# A minibinder for an OmpA/MotB family protein from Clostridioides difficile

Our target is an OmpA/MotB family protein from Clostridioides difficile, and the sequence may represent just one domain: MSELKVDSKATLNKVYDMIKMMKNKIVIEGHTDNVPVKSSTHESNWDLSSSRAVSVVRYFVEEKGMDPRLFSATGCGEYQPLVSNETAKGRAENRRVNILITID

We start from this 82-residue minibinder: PPPPPPIIIEFFRGGRAITRLTIRLLDAEKGIYEVEAQDARKPENSEAVIFTDRQLKKFLEEMPKPIEFGEAVELLKELKKQ

In silico complex, binder last:
């Protein structure tokens, strides 16, 4: 569940092209929907969201060779929904990664 | 298989978000994306376009970093014409 799917890597690869020359700090936030975790690998949506964020950082640093000092990873759990969790579509939107790019 | 979740890019200036970009892969086989720009300070202000793979690549490469909401809207509209 925390591993990057091939289609997610396609979009992340385009983001990499945008950020590869930047020296800004980059915060990767993982988010989940409100469905309780059912995996023995992760005990909570806090763990799942943190793992999701870490996977994206490792993709940029380990696969793409970006400077690790630019990155931090934050697991946000289920408590910052992008949209309502009441529909399957909304829950799919909430199972996401935010990339925060700071200037100054 | 279901599409991957959106990737959201937020640009910050002075500790405050100024622009949010949401990238949704709509069709992996055809390389079709929805790109939505939102004014982080007035989120009701938004613009979304449907981009091909090439248009999205150009948008991400050509945008100023950080991009203001108005600049994002202008670039989205310009590249939509291409």
């Amino acid at each position: 569940m925390s591993e990057l799917k091939v289609d997610s890597k396609a979009t992340l690869n385009k983001v990499y092209d945008m950020i590869k020359m930047m020296k800004n700090k980059i915060v990767i936030e993982g988010h989940t929907d409100n469905v309780p975790v059912k995996s023995s690998t992760h005990e909570s949506n806090w763990d799942l969201s943190s793992s999701r964020a870490v996977s994206v950082v490792r993709y940029f640093v380990e696969e793409k060779g970006m400077d690790p000092r630019l990155f931090s990873a934050t697991g946000c759990g289920e408590y910052q929904p992008l949209v309502s969790n009441e529909t399957a579509k909304g829950r799919a939107e909430n199972r996401r990664v935010n990339i925060l790019i700071t200037i100054d | 298989p279901p599409p991957p979740p959106p990737i959201i890019i937020e640009f910050f200036r002075g500790g405050r978000a100024i622009t949010r970009l949401t990238i949704r892969l709509l069709d992996a086989e055809k390389g079709i994306y929805e790109v939505e720009a939102q004014d982080a300070r007035k989120p009701e202000n938004s613009e979304a376009v449907i981009f091909t793979d090439r248009q999205l690549k150009k948008f991400l490469e050509e945008m100023p970093k950080p991009i203001e909401f108005g600049e994002a809207v202008e670039l989205l509209k310009e590249l939509k014409k291409q």

The site has two main parts. The binder's first strand pairs with the target strand around V97 to I101, sharing backbone hydrogen bonds as neighbors in a β-sheet do. Alongside, the binder's sheet and first helix lie against a target helix carrying T11, K14, D17 and M18. The binder's proline-rich N-terminal loop runs past target D7, R95 and R96.

Every structure and outcome here is a model's prediction, and none has been tested in the laboratory. A script chooses the substitutions, and each new design is compared with the best so far, which we call the working design.

## The first strand and nearby loops

We begin with I67L, and the predicted call is no difference. Neither isoleucine nor leucine makes steady contact with the target from this binder loop, so exchanging the two isomers has little to act on. We keep the starting sequence as the working design.

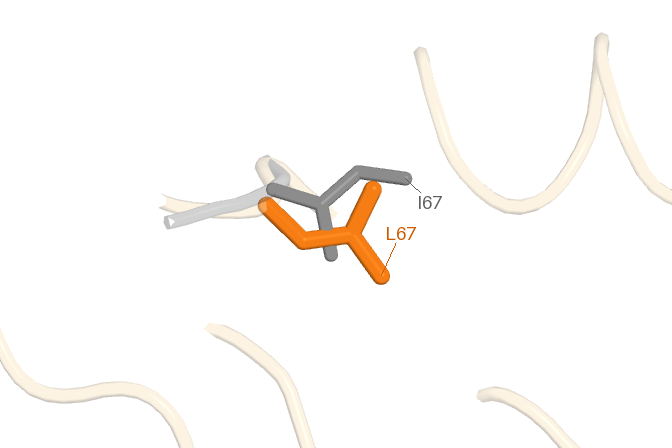
I67L, with no target residue near enough to draw; in the close-ups, the old side chain is gray, the new one orange and target residues blue. The close-ups each come from a single predicted structure, whose polar contacts are dashed; a bond that most other predictions lack is treated as absent in the text.

The computed outcome of I8R is an essentially unchanged complex. In the binder's first strand, arginine packs against target L82 and N98 as isoleucine does, and the backbone hydrogen bonds to target V97 and I99 remain. Binder P6 also gains a backbone bond to V97, without evident benefit. The carbon chain of arginine can probably stand in for isoleucine here, but we keep I8.

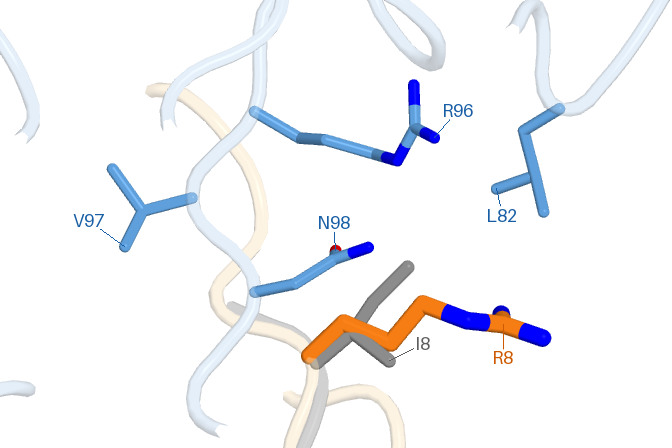
I8R with target L82, R96, V97 and N98.

Next is P4N, and predicted affinity for the target is maintained. Proline in the N-terminal loop rests against target D7. Asparagine keeps that contact and adds a hydrogen bond, which may simply replace bonds both partners would otherwise make with water. P4 stays.

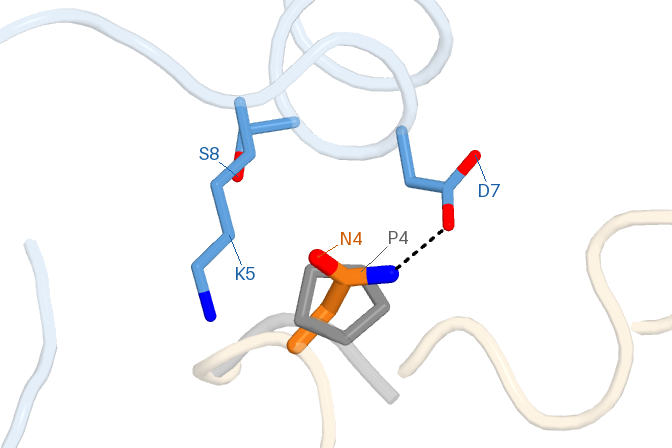
P4N with target K5, D7 and S8.

## Facing the target helix

For I23V, the predicted call is no difference. This position in the binder's second strand lies against target T11, and valine, though one carbon shorter, still reaches it. The extra carbon seems to matter little, and we stay with isoleucine.

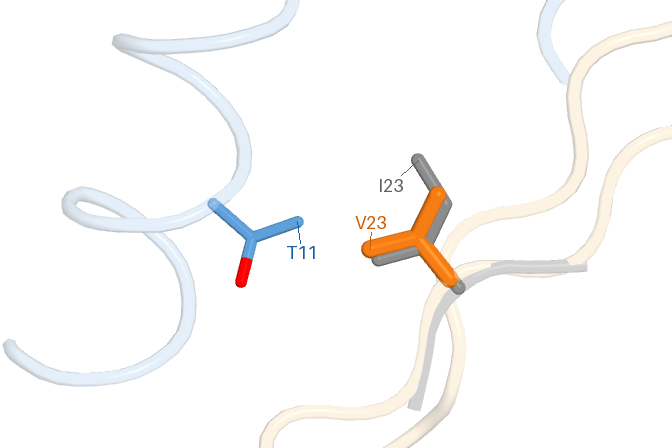
I23V with target T11.

The computed outcome of Y33R is a less stable complex. Tyrosine, in the binder's third strand, both packs against target K14 and hydrogen-bonds to it. Arginine gives up those interactions, finds a hydrogen bond to target T11, and puts its positive charge near that of the lysine. Lost packing and repulsion probably outweigh the new bond, so we keep Y33.

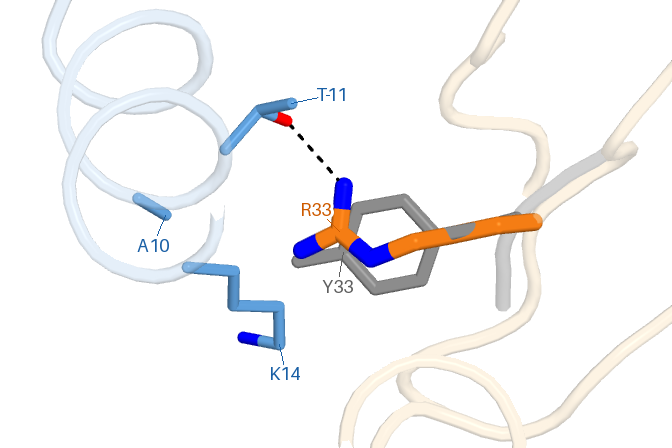
Y33R with target A10, T11 and K14.

## The N-terminal loop and the strand pairing

Now we have P5I, and predicted affinity improves. Proline in this binder loop touches target R95 and R96, while isoleucine extends to R52 and V97 as well. Arginines have a stretch of nonpolar carbons beneath their charged tips, and a larger hydrophobic side chain plausibly covers more of that surface.

The neighbors adjust too. Binder P6 gains a backbone hydrogen bond to target V97 and leaves target E93, while binder I8 leaves target L82. That same bond appears with I8R without helping, so the wider packing is the likelier explanation. P5I enters the working design.

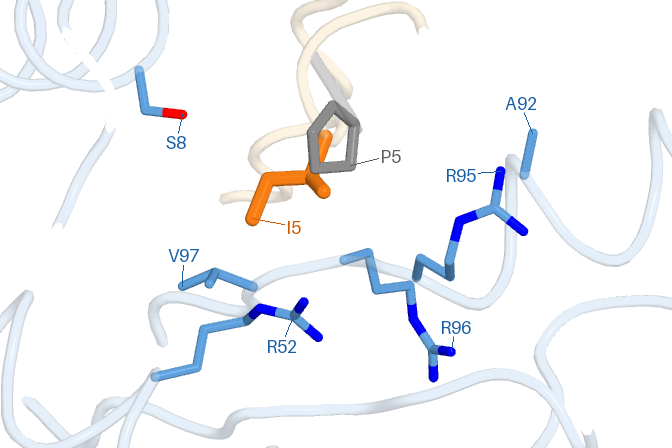
P5I with target S8, R52, A92, R95, R96 and V97.

For F12Y, the predicted call is no difference. Either ring, on the binder's first strand, packs against target L100, and the backbone stays bonded to target I101 and I103. The added hydroxyl finds no partner on the target, and we keep F12.

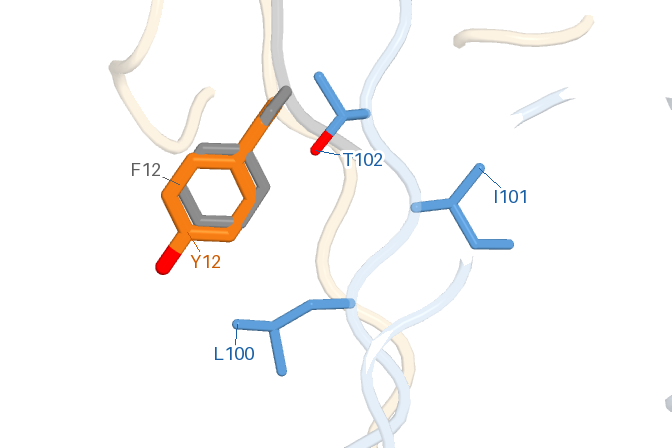
F12Y with target L100, I101 and T102.

The computed outcome of I7V+D53E is a destabilized complex. Valine in the first strand still meets target T11, L12 and I99, and glutamate in the first helix preserves the packing and salt bridge with target K14. The visible loss is at binder Y33, which no longer packs against K14 or bonds to it.

Perhaps the longer glutamate disturbs the arrangement around the lysine, or the smaller valine fills its space less well. We cannot separate the two substitutions, and neither is carried forward.

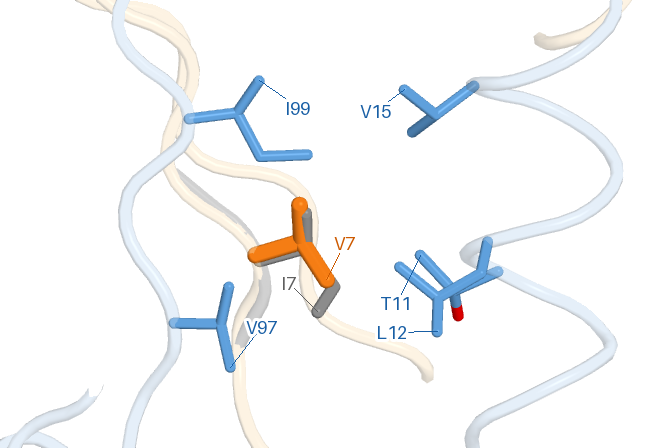
I7V, from I7V+D53E, with target T11, L12, V15, V97 and I99.

## The second helix and the edges of the interface

We turn to K80S, and predicted affinity is maintained. This position in the binder's second helix has no steady contact with the target as either lysine or serine. Removing the charge makes no evident difference, and K80 stays.

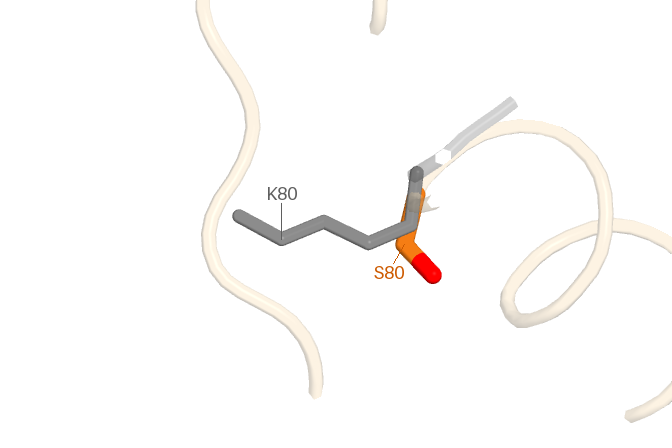
K80S, with no target residue near enough to draw.

For F12Y+F51Y, the predicted call is no difference. Binder Y12 now touches target T102 as well as L100, with its backbone bonds intact. Position 51, in the binder's fourth strand, makes no lasting contact with either ring. The working design takes neither substitution.

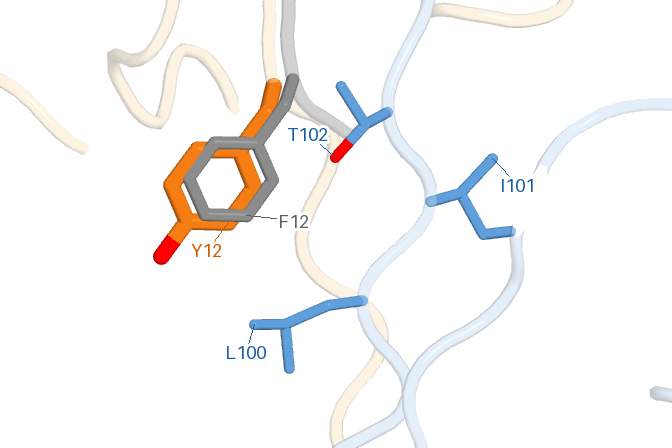
F12Y, from F12Y+F51Y, with target L100, I101 and T102.

The computed outcome of G14Y is a complex about as stable as before. Glycine, in the loop after the binder's first strand, makes a backbone hydrogen bond to target D104. Tyrosine loses it and only grazes target I103. That suggests this peripheral bond contributes little, though we keep G14.

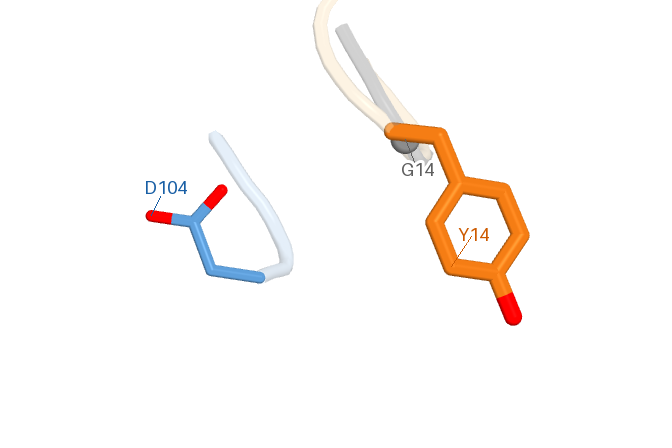
G14Y with target D104.

Next comes M63A, and predicted affinity holds. Methionine, in the loop after the binder's first helix, packs against target M18. Alanine hardly reaches it, and binder I9 loses its M18 contact too. Binder F11 and L60 also lie against that methionine, which may be why the loss is tolerated. M63 stays.

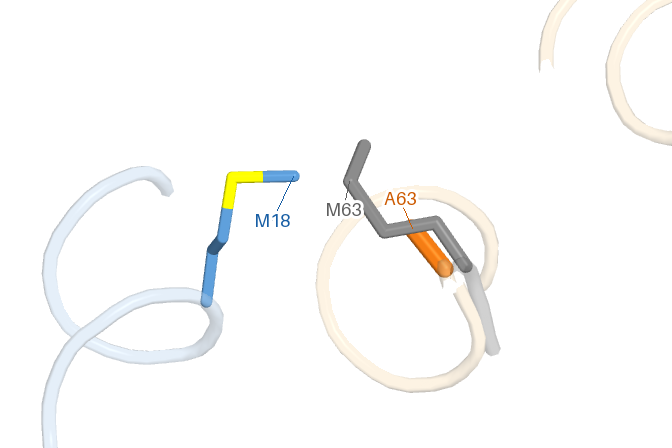
M63A with target M18.

## Near the target's arginines and methionines

For I5T+E10Q, the predicted call is worse. Threonine in the N-terminal loop retains only target R96, giving up isoleucine's contacts with R52, R95 and V97. Glutamine in the first strand keeps the same backbone bonds to target I99 and I101 as glutamate.

The contacts point toward the smaller, more polar residue at position 5. But E10Q also removes a charge, and we have neither substitution alone, so that remains an inference. We keep I5 and E10.

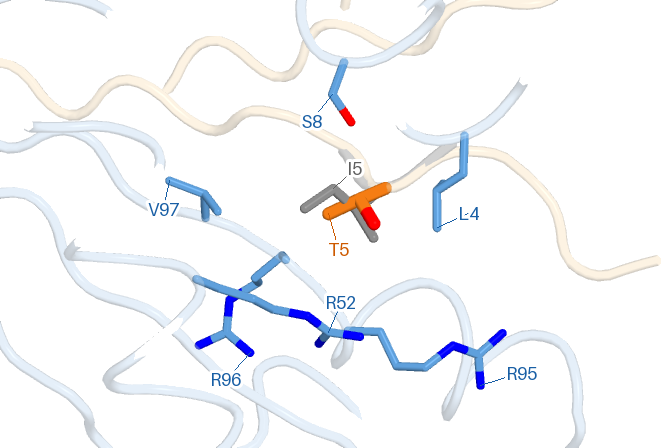
I5T, from I5T+E10Q, with target L4, S8, R52, R95, R96 and V97.

The computed outcome of K65R is essentially no change in the complex. Lysine in this binder loop lies against target M18. Arginine keeps that contact, hydrogen-bonds to the M18 backbone and reaches target M22, while binder I9 loses touch with target I101. The gains may be small or offset by that loss, and K65 stays.

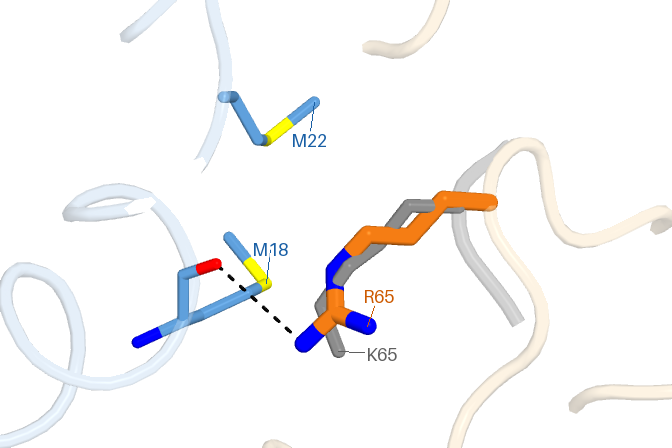
K65R with target M18 and M22.

At the same position we have K65V, and predicted affinity is maintained. Valine packs against target M22 in place of M18. With lysine, arginine and valine faring alike, this position seems to need neither length nor positive charge. The working design is unchanged.

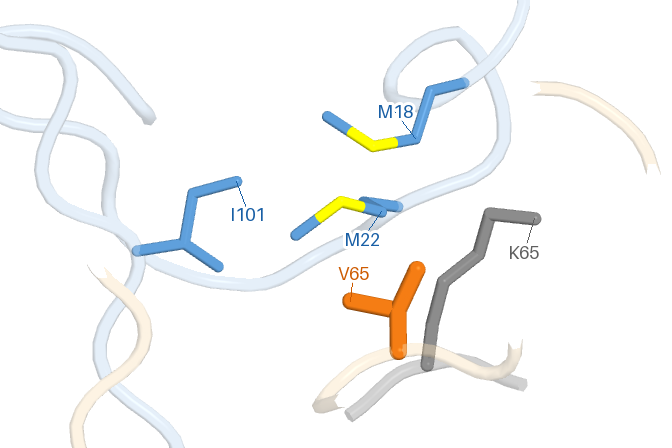
K65V with target M18, M22 and I101.

## The binder's body and its contacts along the target strand

For F51Y+A72T, the predicted call is better. Neither position, in the binder's fourth strand and second helix respectively, contacts the target steadily before or after. Elsewhere, binder R13 gains packing against target I103 and D104, while binder K65 leaves target M18 and binder P66 leaves I103.

The added hydroxyls may subtly alter how the binder sits, but the contacts offer no clear explanation. F51Y brings no gain when paired with F12Y, and we never see A72T alone, so we cannot credit either one. Both enter the working design.

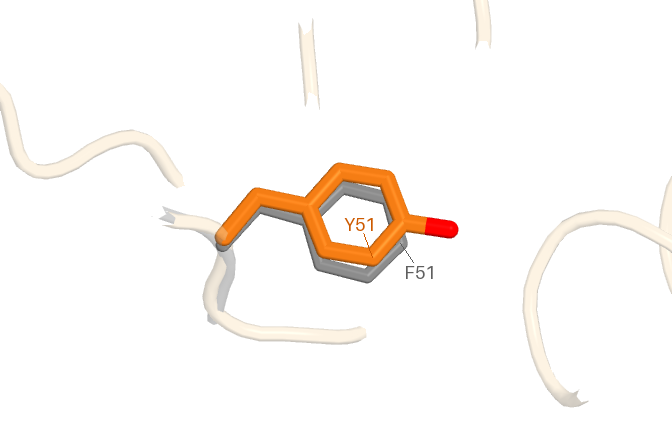
F51Y, from F51Y+A72T, with no target residue near enough to draw.

On this background, the computed outcome of F12Y is an unchanged complex. Tyrosine reproduces phenylalanine's packing against target L100 and its backbone bonds to I101 and I103. The hydroxyl again appears to add nothing, and we keep F12.

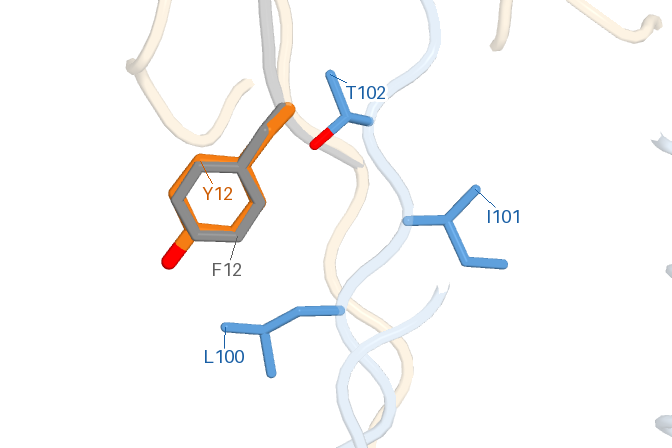
F12Y with target L100, I101 and T102.

Then we have I5L, and predicted affinity is maintained. Leucine in the N-terminal loop still packs against target R52 and R95, though it loses R96 and V97. Both leucine and isoleucine reach R52, whereas proline and threonine do not, so a hydrophobic side chain with that reach may matter more than its exact branching. We keep I5.

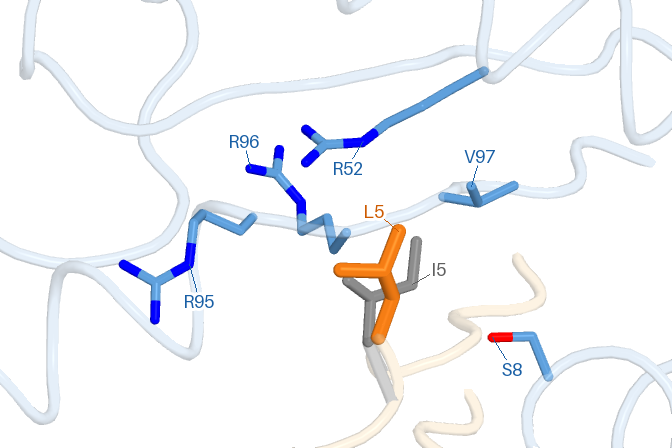
I5L with target S8, R52, R95, R96 and V97.

## What this target wants

The best design overall carries P5I+F51Y+A72T. It is predicted to bind better than the starting design, and its interface is modelled with confidence.

Its sequence is: PPPPIPIIIEFFRGGRAITRLTIRLLDAEKGIYEVEAQDARKPENSEAVIYTDRQLKKFLEEMPKPIEFGETVELLKELKKQ

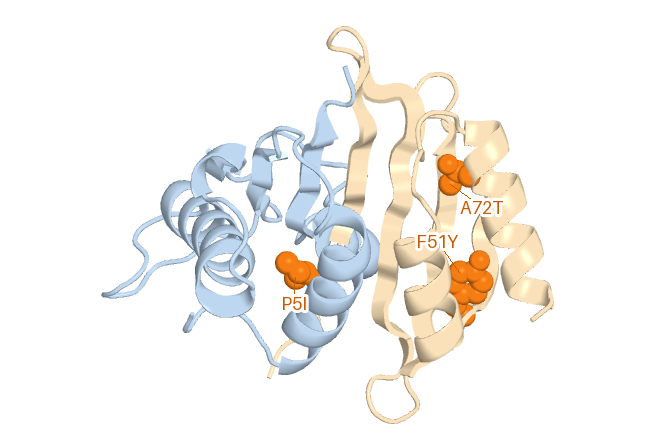
The final complex, with the target pale blue, the binder pale orange and the side chains that differ from the start as orange spheres.

The predictions favor a binder that pairs along the target strand, with backbone hydrogen bonds from binder positions 6, 8, 10 and 12 to target V97, I99, I101 and I103. Between those positions, hydrophobic binder I7, I9 and F11 cover a patch that includes target L12, V15, M18, I99 and I101. Position 8 accepts isoleucine or arginine, and position 12 accepts phenylalanine or tyrosine.

At binder position 5, the predictions favor isoleucine or leucine against target R52 and R95. Proline does less well, as does the design containing threonine.

Around target K14, the favored arrangement has binder Y33, L56 and L60 packing against the lysine and binder D53 pairing with its charge, while binder K57 forms a salt bridge with target D17. The models argue against putting a positive residue in place of Y33, and against I7V+D53E, conservative as that pair looks.

Binder positions 4, 14, 23, 63, 65, 67 and 80 tolerate the substitutions tried, and an extra hydrogen bond at the rim brings no predicted gain by itself. Binder Y51 and T72 are favored as a pair, for reasons that remain unclear.